# Side-chain replacements in an antibody Fv against an Aquificales nucleotidyltransferase domain

The target was a polymerase beta nucleotidyltransferase domain-containing protein from Aquificales.

Target sequence: MRLYDFEKKALKRIFEDFDGEIYIFGSRLKNDKKGGDIDIILKPKKKLFLKDILKIQAKYFLLTDTNIDIIQYDENNPFIKEVMKNAKKLDLSSL

Starting Fv, numbered sequentially along each chain: VH: EVQLVESGGGLVQPGGSLRLSCAASGFTVSKYVMSWVRQAPGKGLEWVASIFLKQRMEDYADSVKGRFTISADTSKNTAYLQMNSLRAEDTAVYYCARLQSRPLGFDLWGQGTLVTVSS VL: DIQMTQSPSSLSASVGDRVTITCRASQDIDLFLAWYQQKPGKAPKLLIYSASTLQSGVPSRFSGSGSGTDFTLTISSLQPEDFATYYCQQLGGDFFTFGQGTKVEIK

Here is the predicted structure of the unmutated complex.
Amino acid sequence: MRLYDFEKKALKRIFEDFDGEIYIFGSRLKNDKKGGDIDIILKPKKKLFLKDILKIQAKYFLLTDTNIDIIQYDENNPFIKEVMKNAKKLDLSSL
Amino acid sequence: EVQLVESGGGLVQPGGSLRLSCAASGFTVSKYVMSWVRQAPGKGLEWVASIFLKQRMEDYADSVKGRFTISADTSKNTAYLQMNSLRAEDTAVYYCARLQSRPLGFDLWGQGTLVTVSS
Amino acid sequence: DIQMTQSPSSLSASVGDRVTITCRASQDIDLFLAWYQQKPGKAPKLLIYSASTLQSGVPSRFSGSGSGTDFTLTISSLQPEDFATYYCQQLGGDFFTFGQGTKVEIK
Repeated sequence: MRLYDFEKKALKRIFEDFDGEIYIFGSRLKNDKKGGDIDIILKPKKKLFLKDILKIQAKYFLLTDTNIDIIQYDENNPFIKEVMKNAKKLDLSSL
Repeated sequence: EVQLVESGGGLVQPGGSLRLSCAASGFTVSKYVMSWVRQAPGKGLEWVASIFLKQRMEDYADSVKGRFTISADTSKNTAYLQMNSLRAEDTAVYYCARLQSRPLGFDLWGQGTLVTVSS
Repeated sequence: DIQMTQSPSSLSASVGDRVTITCRASQDIDLFLAWYQQKPGKAPKLLIYSASTLQSGVPSRFSGSGSGTDFTLTISSLQPEDFATYYCQQLGGDFFTFGQGTKVEIK
């Protein structure tokens, strides 16, 4: 999992009050991949609204001047089911 | 060349229905939050609804919740607003707008389409 | 529900004047505020996002400041093409609420 220090700091900040599971997927799971947006799936204890997702993404952008792509887990979404096969749970305390 | 074009506005009686279309060109609607914003004659701007198709999420203003449905069709690169149980206070120019990457502002607007709800 | 209050609701100014418009949010919206310009019969145009960031193609005489609940749009030297209605919008809470607008008229 490739994350720079400024990205780790921003992830801790934007999710500090989040209650649920956080998963990373996509190119950041590959050690030999370069760049790319951070791709996140959230599995919250209480379902989030569109505004909540957009605010988290905007806060990340304000902190880092880079983008984060956040999707809420949906068991009926075929794309999410496919990417969850290789997604890694993110532990904020270990960043 | 990035553009939004609304259509489907017109005159409709109270209690009637109307469907607005917002055809996009130069970008993919599923990658952005697409929104409808309306403006009653001589009045200010009012956000109506937003959809983020990639996430299968939408939200509505309280004034339209239960009566309006926002949707999008990726094969046609078009967003829609289905308006049911129309009221006189729904009379407005309806703009389609794109929220720029993240919720930082609506950077692209269509020309608007007039909806008039009158007996 | 976040209410956005603009002040003043209208103003008259001459070309070359410095114009200041304020916007107050009923709740803390951090930096999630945008400013728009709208001319009669036209769609709104984004001027400023994230409270102070100038949108591409917008003249540098426009500037924004503020955070939390109090925000300001400034036009440093008003030009003939700047006579329009200006709206603030919050994007930090529910409903993406707009202010009621400020009409800038020629004196």

All structures and effects described here are unverified predictions from a structural model, not measurements.

## Step 1. VH Gln55Asn + VL Asp30Glu

When VH Gln55Asn + VL Asp30Glu was introduced, predicted binding improved. In CDR-H2, the shorter VH Asn55 preserved glutamine's hydrogen bonds to the target's strand backbone at Ile70 and Gln72, and its packing against Ile71. In CDR-L1, VL Asp30 had made no steady contact, whereas glutamate formed salt bridges with the target's Lys55 and Lys59, probably thanks to its extra reach. The pair became the running best.

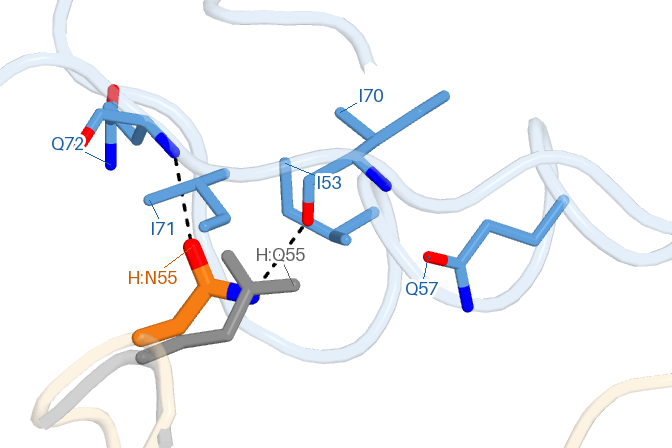
VH Gln55Asn, with the old side chain in gray, the new one in orange and the target's Ile70, Ile71 and Gln72 in blue. Only one of the repeated predictions is pictured each time, with dashes for its possible hydrogen bonds; the description keeps to bonds found in a majority of the models.

## Step 2. VH Arg102Lys + VL Phe32Tyr

Given VH Arg102Lys + VL Phe32Tyr, the model expected diminished binding. In CDR-H3, VH Arg102 had touched the target's Gln57, Phe61 and Asn67, hydrogen-bonded to the Ile68 backbone and paired with Asp69. Lysine kept the charge but reached only Phe61. In CDR-L1, VL Tyr32 lost contact with the target's Lys59, and VL Glu30 lost both salt bridges. Either replacement could have been responsible, and both were dropped.

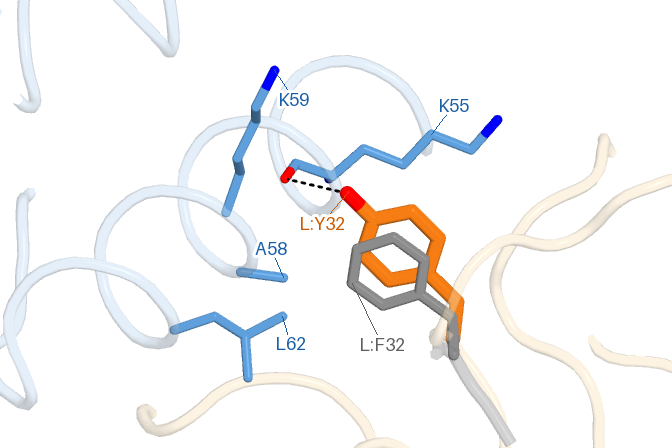
VL Phe32Tyr beside the target's Lys55, Ala58, Lys59 and Leu62.

## Step 3. VH Arg102Ser + VL Gly93Pro

Adding VH Arg102Ser + VL Gly93Pro made predicted binding tighter. VH Ser102 gave up most of arginine's contacts but still touched the target's Phe61 and made a backbone-to-backbone hydrogen bond with Ala58. Next door, VH Pro103 shifted from Phe61 onto Leu54, Gln57 and Ala58. In CDR-L3, where glycine had only grazed the target's Lys51, the backbone of VL Pro93 hydrogen-bonded to it.

A better-seated CDR-H3 or a stiffer CDR-L3 may have outweighed the losses, which included the salt bridge from VH Arg56 to the target's Asp74. Both replacements were carried forward.

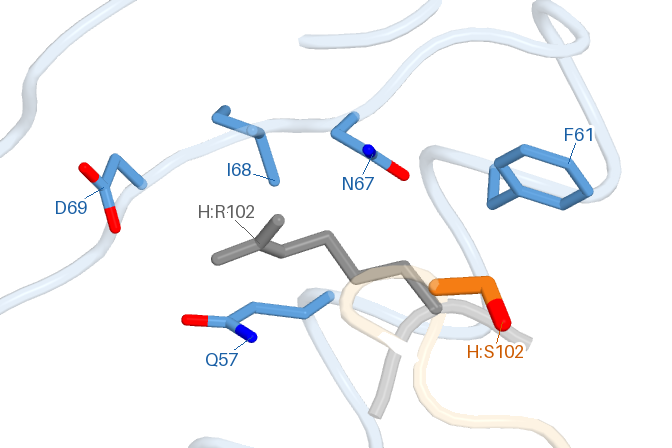
VH Arg102Ser with the target's Gln57, Phe61, Asn67, Ile68 and Asp69.

## Step 4. VH Ser102His + VL Pro93Asp

What VH Ser102His + VL Pro93Asp did to predicted binding was leave it about as it was. VH His102 stayed against the target's Phe61 without the backbone bond to Ala58. VL Asp93 exchanged the hydrogen bond to the target's Lys51 for a salt bridge with Lys55, and VH Arg56 regained Asp74. Gains and losses may have cancelled, and the running best stood.

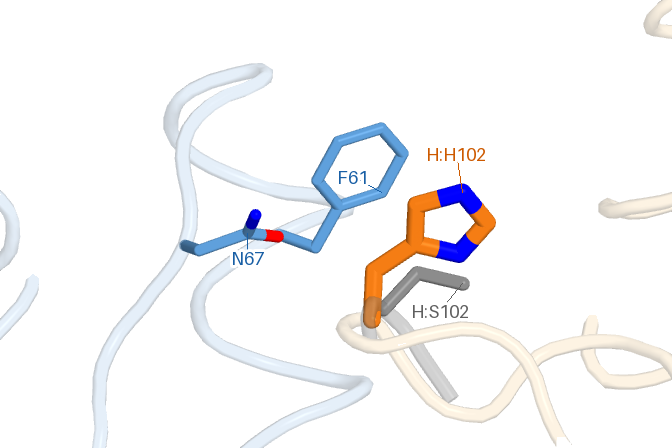
VH Ser102His near the target's Phe61 and Asn67.

## Step 5. VH Phe52Trp + VL Ser50Lys

With VH Phe52Trp + VL Ser50Lys in place, computed binding improved. In CDR-H2, VH Phe52 had rested on the target's Leu50 alone, while the broader indole also covered Ile53, Leu54 and Gln57, a largely hydrophobic helical face. In CDR-L2, VL Ser50 had hardly reached the target's Leu62. Lysine lay against Phe61 and Leu62 and paired with Asp65, suiting a site that offered both nonpolar surface and negative charge.

VH Arg56 also recovered its salt bridge, though VH Ser102 lost its backbone bond. Both replacements plausibly helped, and both joined the running best.

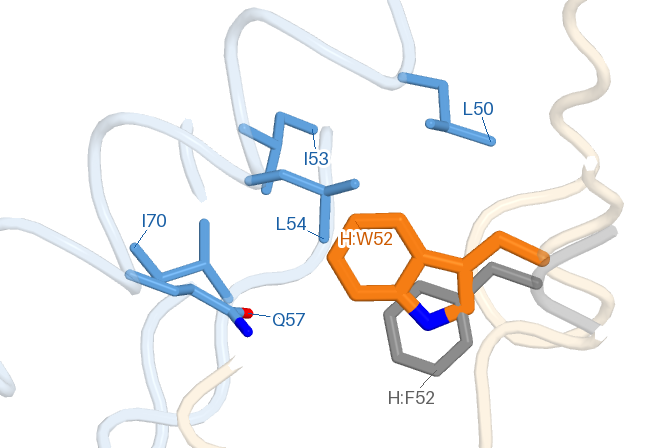
VH Phe52Trp among the target's Leu50, Ile53, Leu54 and Gln57.

## Step 6. VH Ile51Phe + VL Phe32Trp

Given VH Ile51Phe + VL Phe32Trp, the model expected weaker binding. VH position 51 made no steady target contact in either form. VL Trp32 kept phenylalanine's contacts with the target's Ala58 and Leu62 and added Lys55. The contacts did not explain the decline, and the pair was discarded.

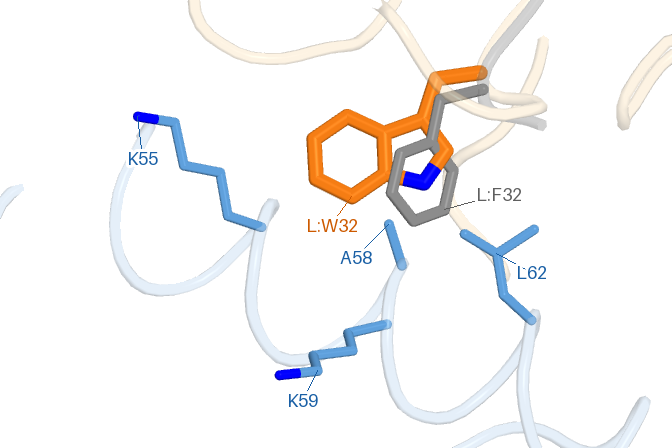
VL Phe32Trp with the target's Lys55, Ala58, Lys59 and Leu62.

## Step 7. VH Glu58Phe + VL Pro93Gln

Adding VH Glu58Phe + VL Pro93Gln made little difference to predicted binding. VH position 58 only brushed the target's Leu50, whether acidic or aromatic. In the running best, the backbone of VL Pro93 now hydrogen-bonded to the target's Lys55, while glutamine made no steady contact. That bond therefore seemed dispensable. Neither replacement was kept.

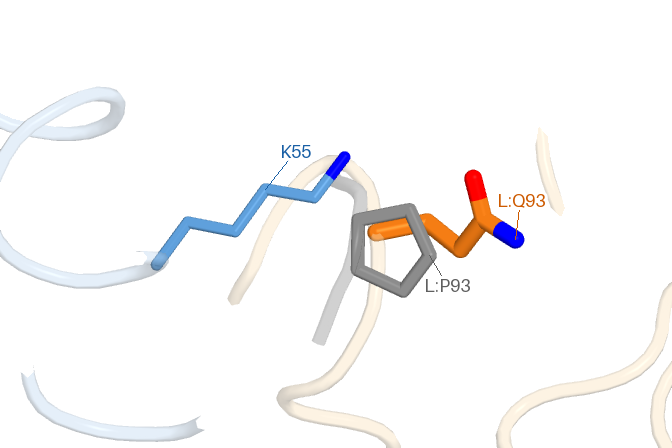
VL Pro93Gln near the target's Lys55.

## Step 8. VH Asn55Val + VH Met57Ile

What VH Asn55Val + VH Met57Ile did to modelled binding was weaken it greatly. VH Val55 still touched the target's Ile71 but had no amide to bond with the backbone of Ile70 and Gln72. VH Met57 had spanned the target's Phe49, Leu50, Ile53 and Gln72, whereas the shorter, branched isoleucine met only Leu50. VH Trp52 also lost Ile53. CDR-H2 appeared to have lost polar and nonpolar anchors together, and the pair was rejected.

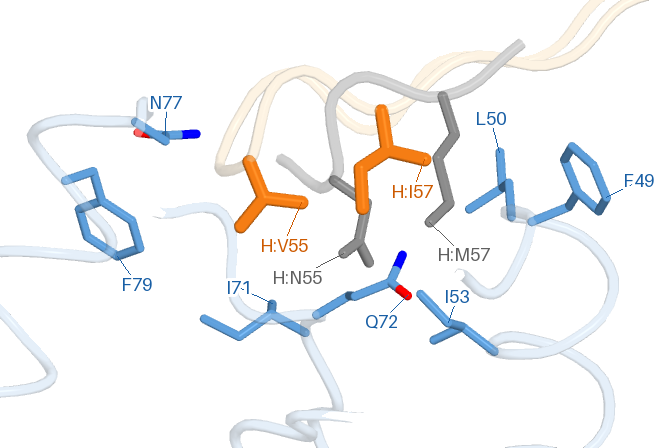
VH Asn55Val + VH Met57Ile with the target's Phe49, Leu50, Ile53, Ile71 and Gln72.

## Step 9. VH Pro103Trp + VL Gly92Met

When VH Pro103Trp + VL Gly92Met was introduced, predicted binding weakened. Compact VH Pro103 had sat on the target's Leu54, Gln57 and Ala58. Tryptophan lay against Phe61 and Asn67 instead, and VH Leu104 and VL Tyr49 both lost Phe61, suggesting that the large ring displaced useful packing. VL Met92 made firmer contact with the target's Lys55 than glycine had, but the pair was not kept.

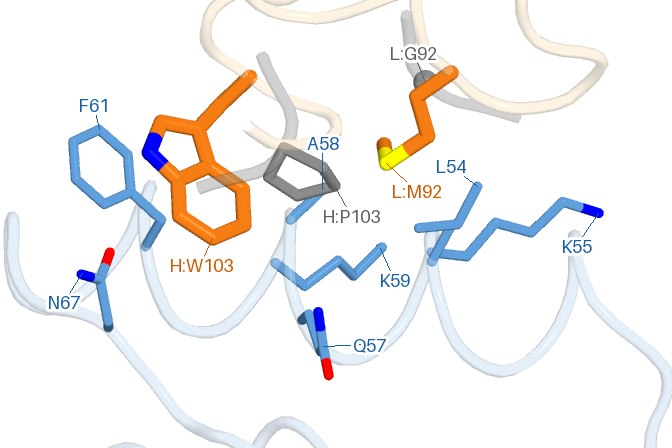
VH Pro103Trp + VL Gly92Met with the target's Leu54, Lys55, Gln57, Ala58, Phe61 and Asn67.

## Step 10. VH Asn55Leu + VL Phe96Leu

Given VH Asn55Leu + VL Phe96Leu, the model expected sharply diminished binding. Leucine resembles asparagine in size, but VH Leu55 could only lean on the target's Ile71, without the hydrogen bonds to Ile70 and Gln72. Neighbouring VH Trp52, Lys54 and Arg56 also lost contacts. In CDR-L3, VL Leu96 gave up only a glancing touch on the target's Leu54, so the missing amide was the likelier cause. The running best remained.

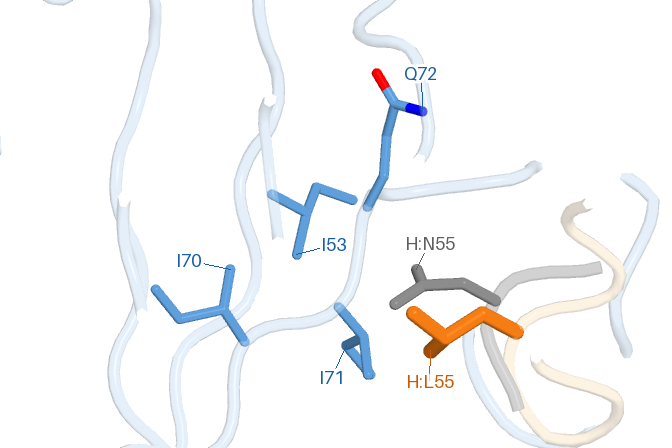
VH Asn55Leu beside the target's Ile53, Ile70, Ile71 and Gln72.

## Step 11. VH Arg56His + VL Gly92Glu

Adding VH Arg56His + VL Gly92Glu left expected binding about the same. VH Arg56 had paired with the target's Asp74 and rested on Asn77, both of which histidine scarcely reached. VL Glu92 lay against the target's Lys55 without forming a salt bridge. Either the arginine's loop contacts mattered little or the new packing offset their loss. Neither replacement was adopted.

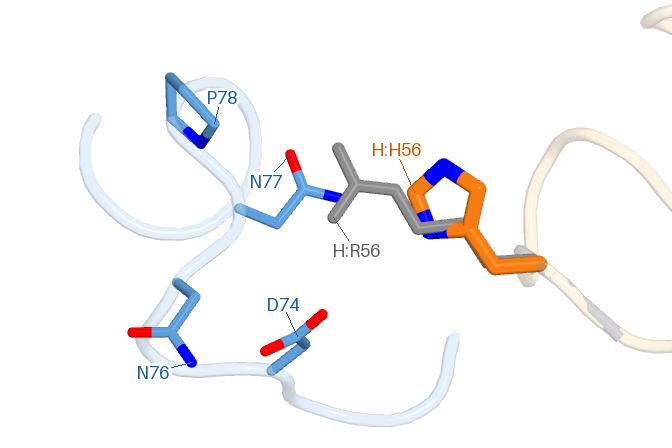
VH Arg56His near the target's Asp74, Asn76, Asn77 and Pro78.

## Step 12. VL Pro93Leu + VL Asp94Ile

What VL Pro93Leu + VL Asp94Ile did to computed binding was leave it essentially unchanged. VL Leu93 traded the backbone hydrogen bond to the target's Lys55 for packing against it. VL Ile94 lost aspartate's salt bridge with the target's Lys51 and found no steady partner. Exposed ion pairs compete with water and often contribute little, which may have applied here. The running best was retained.

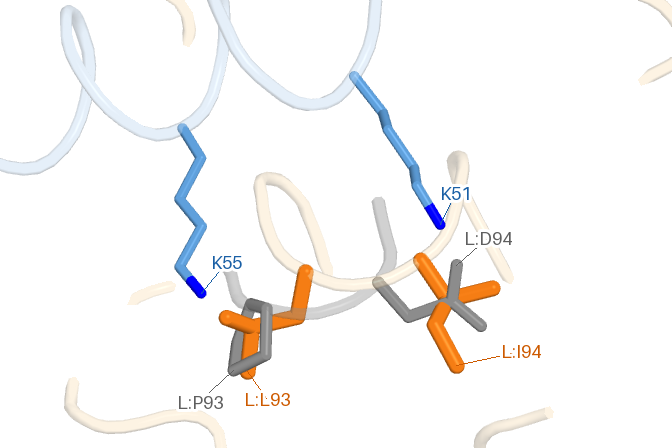
VL Pro93Leu + VL Asp94Ile with the target's Lys51 and Lys55.

## Step 13. VH Ser102Arg + VL Glu30Asp

When VH Ser102Arg + VL Glu30Asp restored two starting residues, predicted binding weakened. VH Arg102 did not recover its earlier network and, like serine, touched only the target's Phe61. VL Asp30 lost glutamate's salt bridge with Lys59 and merely skimmed Leu62. VH Leu104 also lost the target's Ala58, and VL Tyr49 lost Phe61. The result supported the earlier replacements jointly, and both stayed.

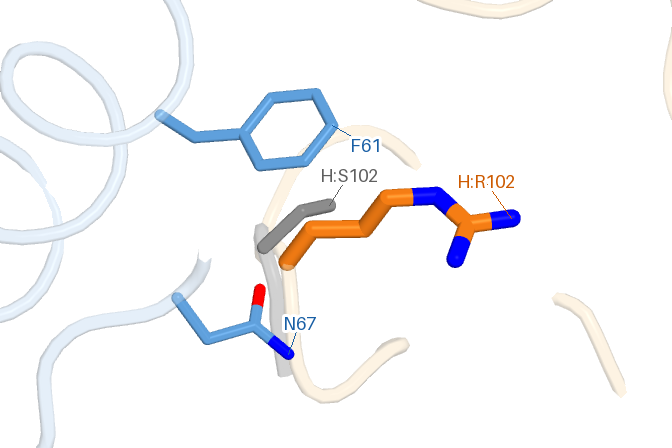
VH Ser102Arg beside the target's Phe61 and Asn67.

## Step 14. VH Ser101Arg + VL Asp94Gly

Given VH Ser101Arg + VL Asp94Gly, the model expected largely unaltered binding. In CDR-H3, VH Ser101 had just grazed the target's Gln57 and Asn67, whereas arginine packed against Asn67 and paired with Asp37 and Asp69. However, VH Lys54 lost its own bridge to Asp69, and VL Gly94 gave up the bridge to Lys51. The charge pairs seemed to have been redistributed without net benefit, and the replacements were set aside.

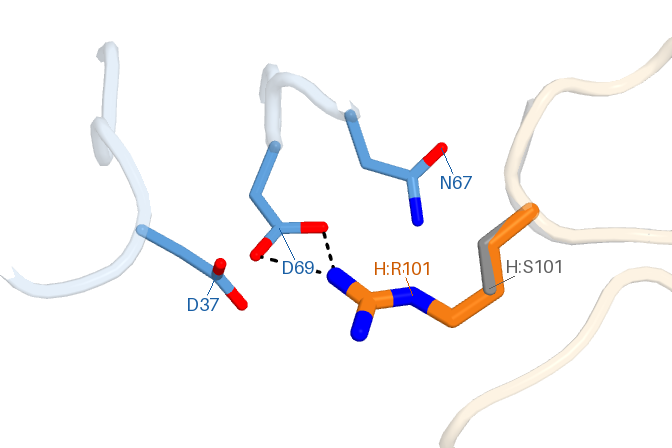
VH Ser101Arg with the target's Asp37, Asn67 and Asp69.

## Step 15. VH Met57Val + VH Leu104Phe

Adding VH Met57Val + VH Leu104Phe made predicted binding weaker. Like isoleucine before it, VH Val57 retained only the target's Leu50 from methionine's broad footprint, and VH Trp52 lost Leu50. In CDR-H3, VH Phe104 added the target's Leu62 to leucine's contacts with Ala58 and Phe61, but VL Tyr49 lost Phe61. Shortening VH position 57 was a plausible, though not isolated, cause. Both replacements were dropped.

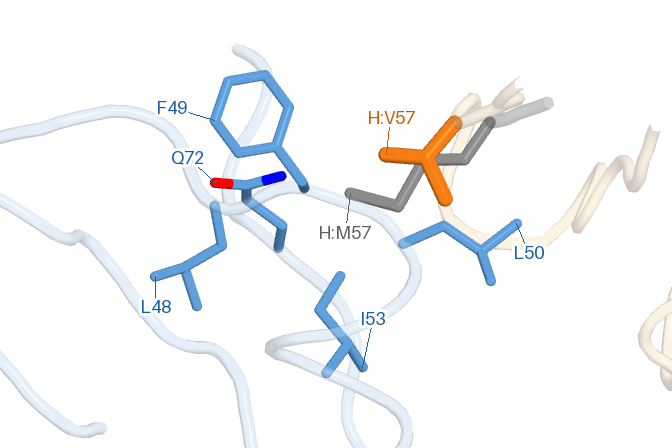
VH Met57Val with the target's Phe49, Leu50, Ile53 and Gln72.

## Step 16. VH Asn55Leu + VL Phe96Thr

What VH Asn55Leu + VL Phe96Thr did to predicted binding was weaken it severely. VH Leu55 touched the target's Ile53 and Ile71 but again lacked the hydrogen bonds to the strand, and VH Trp52, Lys54 and Met57 each lost a contact. VL Thr96 gave up phenylalanine's faint contact with the target's Leu54. The pair was rejected. Every nonpolar replacement of VH Asn55 had accompanied a large decline, which pointed to its amide.

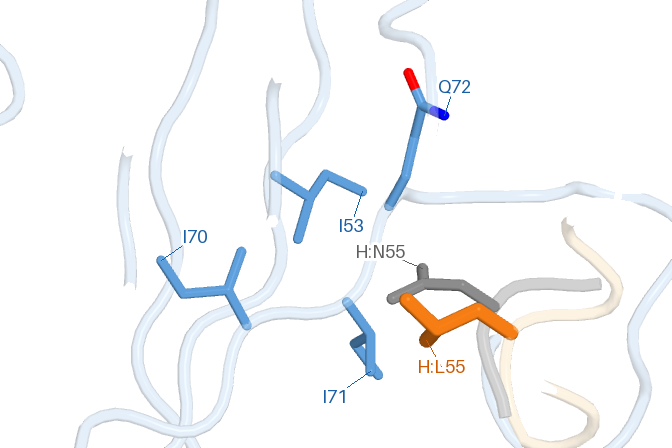
VH Asn55Leu among the target's Ile53, Ile70, Ile71 and Gln72.

## The best design

The design from step 5 remained the best, with a confidently modelled interface and far better predicted binding than the start. It carried VH Phe52Trp + Gln55Asn + Arg102Ser and VL Asp30Glu + Ser50Lys + Gly93Pro.

Final sequence: VH: EVQLVESGGGLVQPGGSLRLSCAASGFTVSKYVMSWVRQAPGKGLEWVASIWLKNRMEDYADSVKGRFTISADTSKNTAYLQMNSLRAEDTAVYYCARLQSSPLGFDLWGQGTLVTVSS VL: DIQMTQSPSSLSASVGDRVTITCRASQDIELFLAWYQQKPGKAPKLLIYKASTLQSGVPSRFSGSGSGTDFTLTISSLQPEDFATYYCQQLGPDFFTFGQGTKVEIK

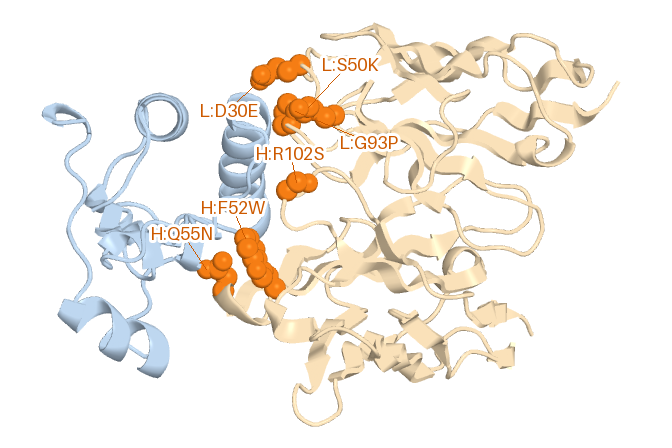
The final complex, with the target in pale blue, the binder in pale orange and side chains that differ from the start as orange spheres.

## What the predictions favor against this target

Most clearly, the predictions favored an amide at VH 55, bonded to the target's backbone at Ile70 and Gln72. Beside it, they favored a broad aromatic at VH 52 and a long, flexible methionine at VH 57, together covering the target's Phe49, Leu50, Ile53 and Leu54.

Along the target's helix from Leu54 to Leu62, the preferred arrangement was a compact serine, proline and leucine at VH 102 to 104, with phenylalanine at VL 32. Long charged side chains flanked it, with VL Glu30 reaching the target's Lys59 and VL Lys50 reaching Asp65. VH 56, 58 and 101 and VL 93 and 94 appeared more tolerant, and extra salt bridges did not guarantee a predicted gain.

The predictions argued against nonpolar residues at VH 55, short branched ones at VH 57, tryptophan at VH 103 and larger rings at VL 32. Because every step changed two residues, each of these preferences remained an inference.